# Nanobody mutations against an archaeal core-binding domain protein

The target was a core-binding (CB) domain-containing protein from Archaea.

Target sequence: MAEEERKPFVEKCEAILDEFYDYLVDEKSLSERTANSHYQVIHIFNEFLARQTDVGDYSEVTKGIANTYFKQWYRRKVWGGPNIDRISITLKKFFLFLKEKKGIHNKKVLEE

Starting nanobody, numbered sequentially rather than by an antibody scheme: EVQLVESGGGLVQAGGSLRLSCVASGITVSSSFRAWYRQPPGNERDWVATIHKSHTFPADSVKGRFTVSRDNAKNTLYLQMNSLEPEDTATYYCWDLGDFIWGQGTLVTVSS

Predicted structure:
């Protein structure tokens, strides 16, 4: 599980994240501050997926990864970042964006 | 190991300008995502501006007054602060999200 093996996944995630920002501002008309807050959470999420999981595509993200492991890791590792209550809101917006704009489906992360 | 060192803080009169620098030493795992935060006296840290790749995201309270930039060859992040107000008084911190590292901060005091 070398970093080079994860590099294609990381590069894909970074490109998708830039599209997500544009989507939030241009299509959903969110303020730059609100869009930046979501962008930061997803960037942190992508780092978590790349470093702490074997996930190779967003469709592979389980509810346990997104709601339990990520939040536990976030509390320990991320100082001064966005409030943890925003994580669930951001992940829901992001996975809806993935479904609507990228054709990437993950119903389980979207369910309560 | 990676270290971040902020500099450029000082005492300035309202309406003045300062340029802060954040120099990263060592080899970072991810150099594409960095941010400025600030901590006003007696308050919690608050987000100021983010740079990721070619995208910059200022907070509403500093938009049009603060500009973030980066010199990747020098591993240096800059914050150009113009039209400073007493409410901008804070310790300014550089954040490297890829390595989850904060600098020690540089104090900016804006007198009326």
């Amino acid at each position: 599980m070398a970093e080079e093996e994860r590099k294609p996944f990381v590069e894909k995630c970074e490109a998708i994240l830039d599209e997500f920002y544009d989507y939030l501002v241009d299509e959903k008309s969110l303020s730059e501050r609100t869009a930046n807050s979501h962008y930061q959470v997803i960037h942190i999420f992508n780092e978590f997926l790349a470093r702490q999981t074997d996930v190779g595509d967003y469709s592979e993200v389980t509810k346990g990864i997104a709601n339990t492991y990520f939040k536990q890791w976030y509390r320990r590792k991320v100082w001064g970042g966005p409030n943890i209550d925003r994580i669930s809101i951001t992940l829901k917006k992001f996975f809806l964006f993935l479904k609507e704009k990228k054709g990437i489906h993950n119903k389980k992360v979207l369910e309560e | 190991e990676v270290q971040l060192v902020e500099s450029g803080g000082g005492l300035v009169q309202a309406g003045g300008s300062l340029r802060l620098s954040c120099v990263a030493s060592g080899i970072t795992v991810s150099s594409s995502f960095r941010a400025w935060y600030r901590q006003p006296p007696g308050n919690e840290r608050d987000w100021v501006a983010t740079i990721h790749k070619s995208h910059t995201f200022p907070a509403d309270s500093v938009k049009g007054r603060f500009t973030v930039s980066r010199d990747n060859a020098k591993n240096t992040l800059y914050l150009q602060m113009n039209s400073l107000e007493p409410e901008d008084t804070a310790t300014y911190y550089c954040w490297d999200l890829g390595d989850f590292i904060w600098g020690q901060g540089t104090l900016v005091t804006v007198s009326s």

Every structure and binding outcome described here came from computation, and none was measured.

## The CDR1 and CDR2 loops

With H55R in the binder's CDR2, predicted binding came out about equal to that of the starting design, which remained the parent. Neither sequence could be placed on the target with confidence, so no contacts were available to explain the result.

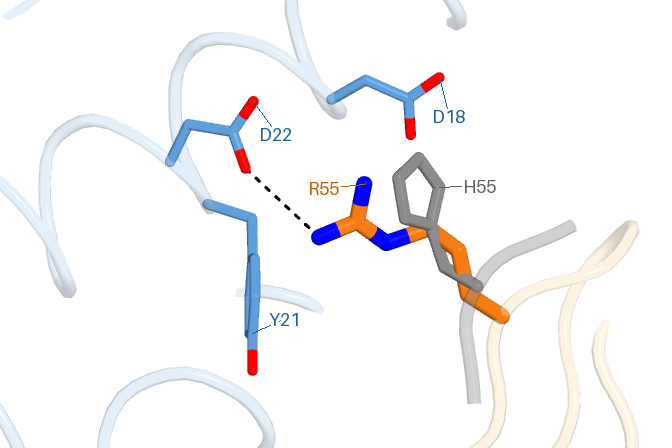
H55R near target Asp18, Tyr21 and Asp22, with the old side chain in gray, the new one in orange and target residues in blue. Here and below, any dashes link polar atoms that lie close in one sampled model; a bond that most other predictions lack is treated as absent in the text.

There was reason to expect that F33A/T50V/K53R made binding weaker. These mutations removed an aromatic ring from CDR1 and, in CDR2, removed a hydroxyl and exchanged one positive side chain for another. The binding mode remained uncertain, and the loss could not be assigned to any one mutation.

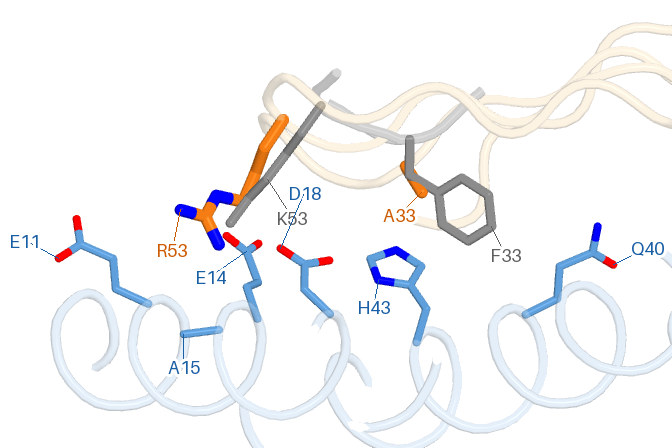
K53R and F33A with target Glu11, Glu14, Asp18, Gln40 and His43.

Carrying S30H/F33H/H52I, the binder formed a modelled interaction that roughly matched the parent's. Two new histidines in CDR1 and a hydrophobic side chain in CDR2 still gave no well-defined complex, and the mutations were dropped.

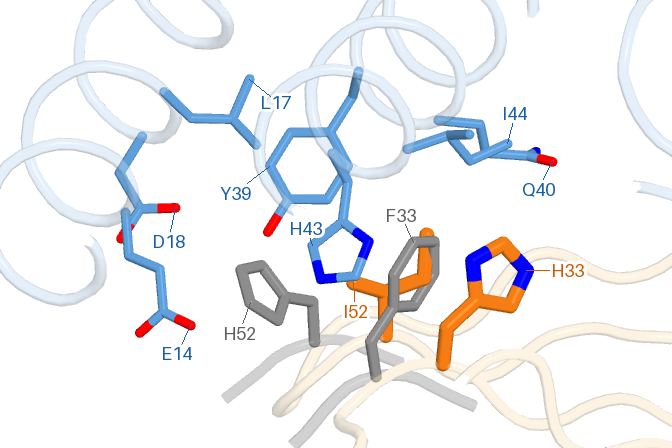
H52I and F33H among target residues including Glu14, Asp18, Tyr39 and His43.

The S32Q variant showed essentially unchanged predicted binding. A longer polar side chain in CDR1 left the binder's placement unresolved, and the starting design was retained.

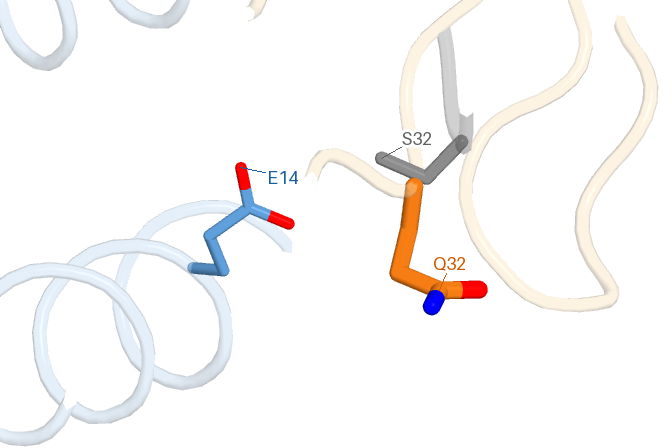
S32Q beside target Glu14.

## The CDR2 and CDR3 loops

Computed binding strength for H55R/G98T/D99N seemed far higher than for the starting design, and this variant became the parent. The binder now had a defined position, with Arg55 in CDR2 forming a salt bridge to target Asp22. In CDR3, Thr98 only grazed target His43, Glu47 and Arg51, while Asn99 made no consistent contact.

Since H55R alone had made little difference, at least one CDR3 mutation was apparently needed. Replacing glycine may have stiffened the loop, and removing a negative charge may have eased the approach to an acidic surface, but these effects were not separated.

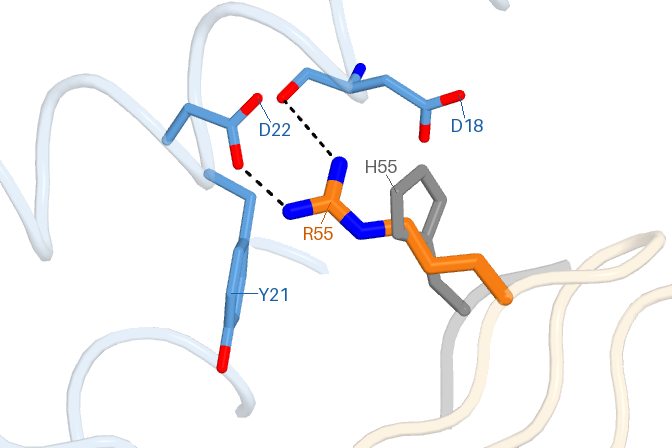
H55R, as part of the triple mutant, with target Asp18, Tyr21 and Asp22.

With R55G, predicted binding came out far weaker than for the parent. The salt bridge to target Asp22 was removed, and the binder no longer had a reliable placement. Position 55 probably needed a side chain able to engage this acidic patch, although glycine may also have loosened CDR2. Arg55 was kept.

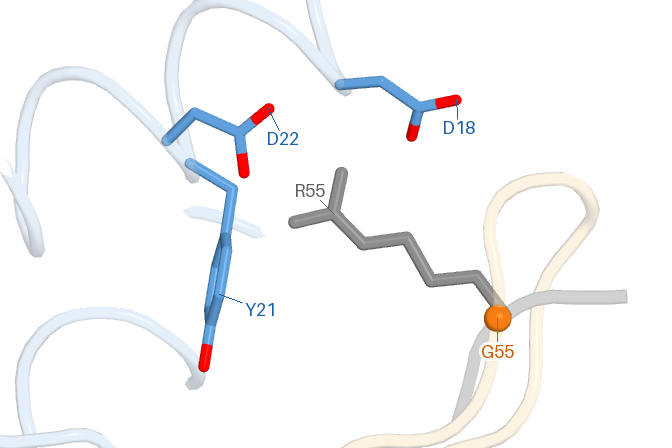
R55G laid onto the parent's pose, near target Asp18, Tyr21 and Asp22.

There was reason to expect that F100L made binding much stronger, and the mutation was carried forward. Leu100 in CDR3 rested against the same target residues as Phe100 had: Ile44, Trp73, Lys77 and Val78. Elsewhere, binder Trp47 gained a hydrogen bond to target Asn36 and binder Thr98 settled against target Glu47, while a backbone hydrogen bond from binder Leu97 to target His43 was lost. The smaller, more flexible leucine may have fitted this largely hydrophobic patch better than a ring, letting the rest of the binder seat itself more favorably.

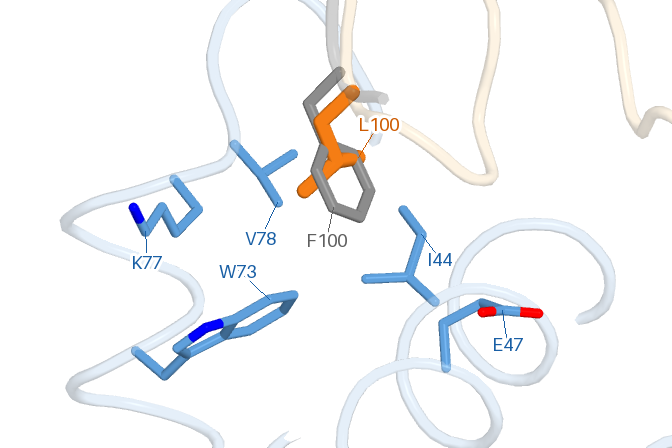
F100L among target Ile44, Glu47, Trp73, Lys77 and Val78.

Carrying H52K/F57H/L100Y, the binder formed a weaker modelled interaction than the parent did. Binder His52 had leaned on target Glu14 and hydrogen-bonded to Asp18 and Tyr39. Lys52 bonded to the Glu14 backbone and formed a salt bridge with Asp18, but only packed against Tyr39. Binder His57 kept the phenylalanine's contacts with target Tyr21 and Tyr39, whereas Tyr100 lost contact with target Lys77.

Binder Arg55 also gained packing and a salt bridge with target Asp18. The added charge pairs apparently failed to offset a poorer fit, perhaps at position 52 or 100, and the set was discarded.

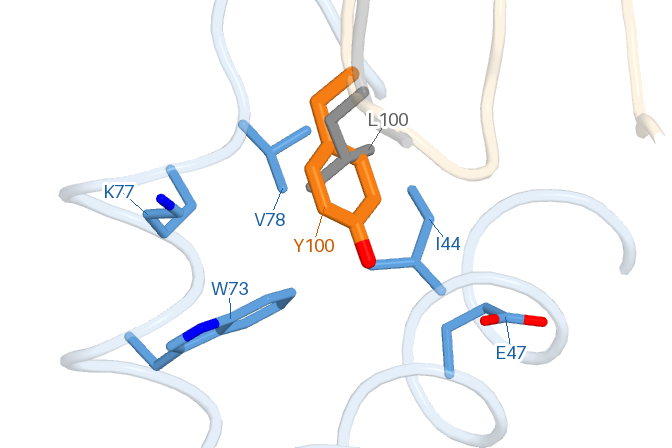
L100Y with target Ile44, Glu47, Trp73, Lys77 and Val78.

## The face around target Tyr39 and its margins

Predicted binding strength for F33Y/H52E/R55N seemed far lower than for the parent. Binder Tyr33 kept the ring's contacts with target Tyr39 and His43 but exchanged Gln40 for Glu14, and binder Leu97 gained contact with target His43. Glu52 still hydrogen-bonded to target Tyr39, yet placed a negative charge close to Asp18, while Asn55 lost the salt bridge to target Asp22. A poorer charge match between CDR2 and the acidic helix was a plausible cause, though no mutation was isolated.

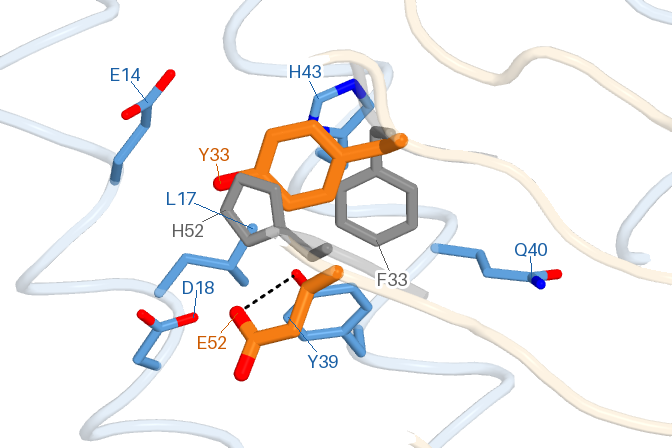
F33Y and H52E facing target Glu14, Leu17, Asp18, Tyr39, Gln40 and His43.

With V29L, computed binding came out about equal to the parent's. Neither valine nor leucine at this CDR1 position made lasting contact with the target, which probably explained why the extra carbon mattered little. Val29 stayed.

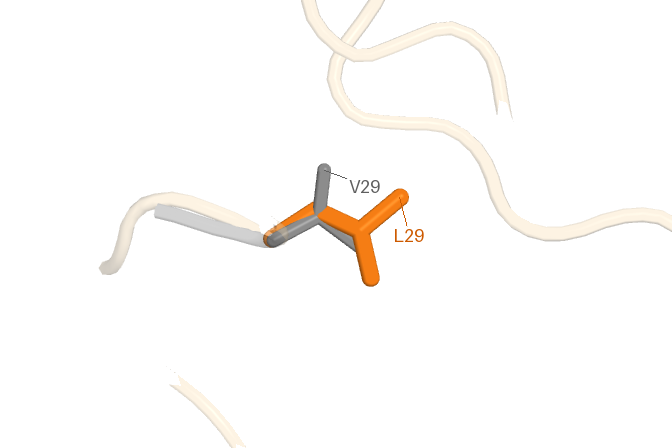
V29L, with no target residue near enough to be drawn.

T50S/H52A/L97V was expected to make binding weaker and was not adopted. Binder Thr50 had hydrogen-bonded to target Asn36 and Gln40 and packed against Tyr39, but serine kept only the Asn36 bond. Ala52 lost the histidine's hydrogen bonds and merely brushed target Tyr39, and neighbouring Lys53 lost its salt bridge to target Glu14. In CDR3, Val97 contacted target His43 and Ile44 instead of Gln40. The thinner polar network of CDR2 offered a likely explanation, although the CDR3 shift could also have contributed.

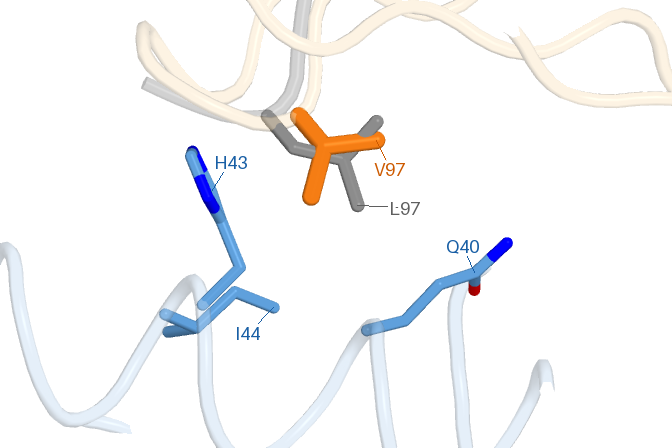
L97V beside target Gln40, His43 and Ile44.

The P58Y variant showed little change in predicted binding, and Pro58 was retained. Both side chains made only glancing contact with target Glu32, so the larger ring appeared to add little useful surface. Binder Arg55 gained a salt bridge to target Asp18 without evident benefit.

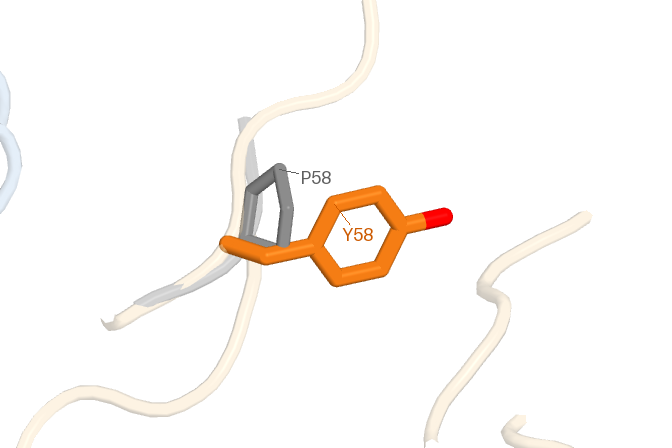
P58Y, with no target residue within drawing range.

Modelled binding strength for F57H seemed higher than for the parent, which this variant replaced. Like phenylalanine, binder His57 lay against target Tyr21 and Tyr39, while binder Arg55 gained packing and a salt bridge with target Asp18. A smaller, more polar ring may have suited the edge of the acidic patch. The new bridge alone was an unlikely explanation, since P58Y had also produced it. This result further suggested that the loss with H52K/F57H/L100Y had come from one or both of the other mutations.

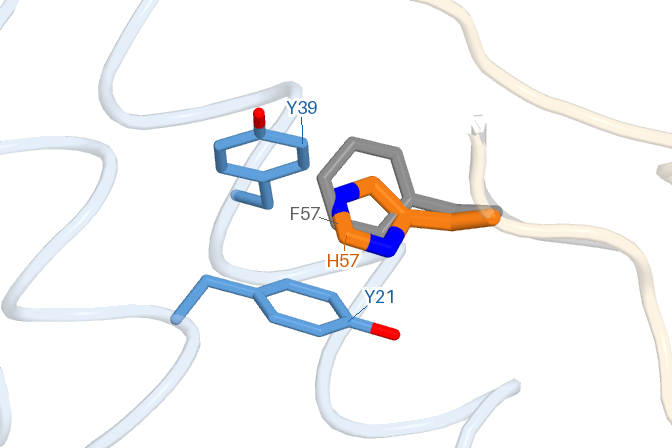
F57H against target Tyr21 and Tyr39.

## The CDR3 surface and the acidic patch

With R55Y/L97P/L100F, predicted binding came out far weaker than for the new parent. Binder Tyr55 still lay against target Asp18 but could not form the salt bridges to Asp18 and Asp22. Pro97 contacted target His43 and Ile44 in place of Gln40, and Phe100 kept the leucine's partners.

Elsewhere, binder Lys53 switched its salt bridge from target Glu14 to Asp18, the hydrogen bond to target Gln40 passed from binder Thr50 to Trp95, and binder Phe33 lost contact with target Leu17. Reversing the favorable F100L mutation probably contributed, but so might the lost charge and the backbone constraint of proline.

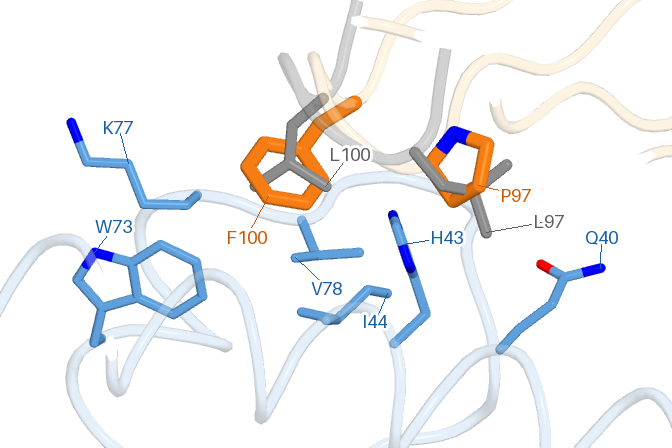
L100F and L97P with target Gln40, His43, Ile44, Trp73, Lys77 and Val78.

There was reason to expect that T98D made binding neither stronger nor weaker. Binder Thr98 had hydrogen-bonded to target His43 and rested against Glu47. Aspartate kept the His43 bond and added a backbone hydrogen bond with target Arg51, but brought its negative charge near Glu47. Binder Leu97 also gained contact with target Ile44. The gains and the repulsion may have cancelled, and Thr98 was kept.

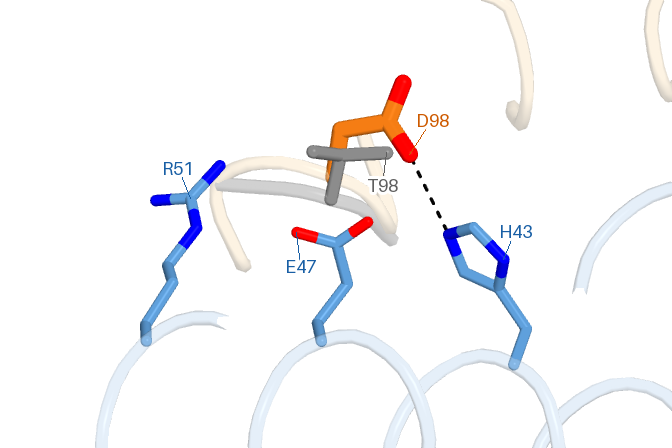
T98D near target His43, Glu47 and Arg51.

Carrying W95Y, the binder formed a computed interaction weaker than the parent's. Trp95 in CDR3 had spanned target Ile44 and the loop residues Val78, Gly81 and Pro82, whereas tyrosine only skimmed Val78, Trp79 and Gly81. The single ring was probably too small to replace the indole between helix and loop, and tryptophan was retained.

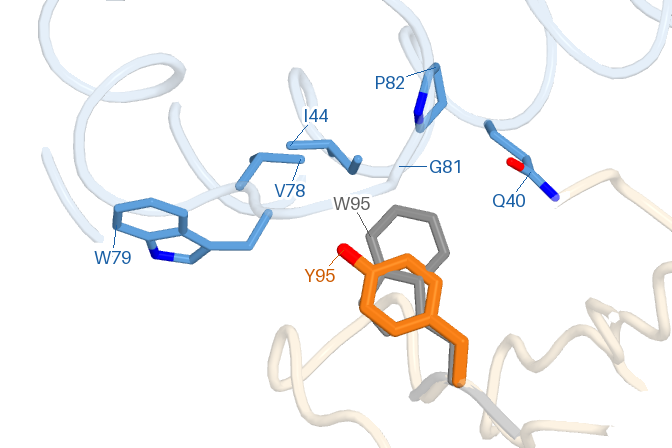
W95Y with target Gln40, Ile44, Val78, Trp79, Gly81 and Pro82.

The R55H variant showed about the same predicted binding as the parent and did not replace it. Binder His55 gave up both salt bridges but still packed against target Asp18 and hydrogen-bonded to it, while binder His52 lost its bond to target Tyr39. In this background, a well-placed polar contact with the acidic patch therefore seemed sufficient at position 55, even without a salt bridge.

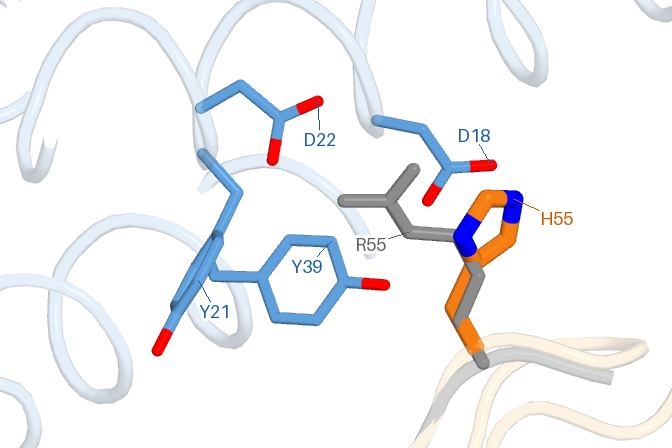
R55H beside target Asp18, Tyr21, Asp22 and Tyr39.

Computed binding strength for L97H seemed far lower than for the parent. Binder Leu97 had packed against target Gln40, and with histidine the complex could no longer be modelled reliably. A rigid polar ring may have been hard to accommodate there, but no dependable contacts were left to confirm this.

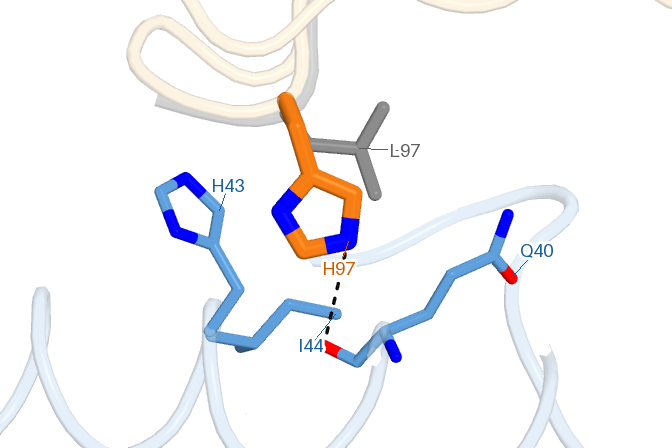
L97H with target Gln40, His43 and Ile44.

With L100Q, predicted binding came out much weaker than for the parent. Glutamine kept contact with target Val78 but lost Ile44, Trp73 and Lys77. Binder Phe33 and Thr50 also lost their packing against target Leu17 and Tyr39, respectively, and binder Trp47 lost its hydrogen bond to target Asn36. A new bond from binder His57 to target Tyr21 did not compensate. Because glutamine is close to leucine in size, the loss pointed to a need for nonpolar character at position 100.

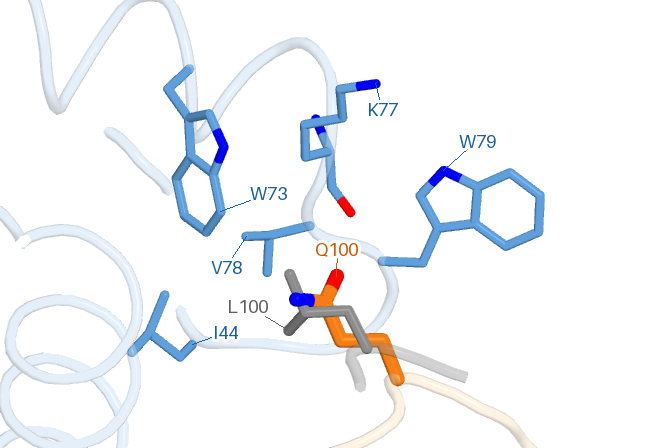
L100Q among target Ile44, Trp73, Lys77, Val78 and Trp79.

## The whole interface

The best design overall carried H55R/F57H/G98T/D99N/F100L. It had a confidently modelled interface and far stronger predicted binding than the starting nanobody.

Final sequence: EVQLVESGGGLVQAGGSLRLSCVASGITVSSSFRAWYRQPPGNERDWVATIHKSRTHPADSVKGRFTVSRDNAKNTLYLQMNSLEPEDTATYYCWDLTNLIWGQGTLVTVSS

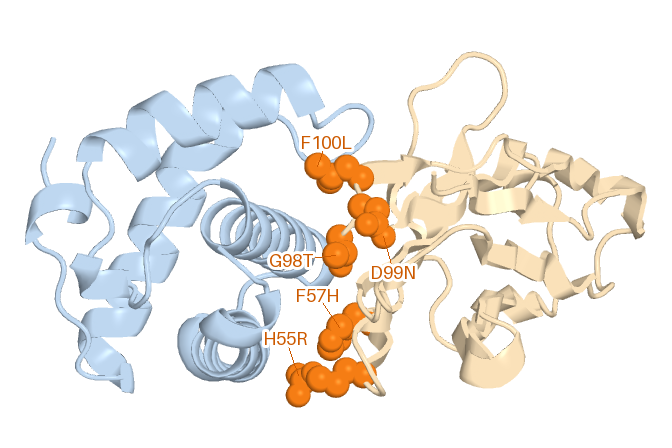
The final complex, with the target in pale blue, the binder in pale orange and the side chains that differ from the start as orange spheres.

In CDR3, the predictions favored hydrophobic side chains of particular shapes: leucine at 100 against target Ile44, Trp73, Lys77 and Val78, tryptophan at 95 against the target loop from Val78 to Pro82, and leucine at 97 against target Gln40. Position 98 accepted threonine or aspartate, both hydrogen-bonded to target His43.

In CDR2, they favored partners for the target's acidic Glu14, Asp18 and Asp22, notably arginine or histidine at 55, along with histidine at 57 against target Tyr21 and Tyr39. Binder Thr50 and His52 supplied hydrogen bonds, Lys53 a salt bridge and Phe33 in CDR1 aromatic packing, although these four were only mutated in combinations. Framework residues Tyr37, Asp46, Trp47, Asp60, Lys63 and Trp102 also contacted the target but were never varied.

The predictions disfavored glycine at binder position 55, tyrosine at 95, histidine at 97, and glutamine or phenylalanine at 100. Less directly, they argued against a negative charge near target Asp18 and against trimming the hydrogen-bonding side chains of CDR2. Overall, they favored a binder that met the acidic helix with positive or hydrogen-bonding groups and the hydrophobic patch with closely fitting nonpolar ones.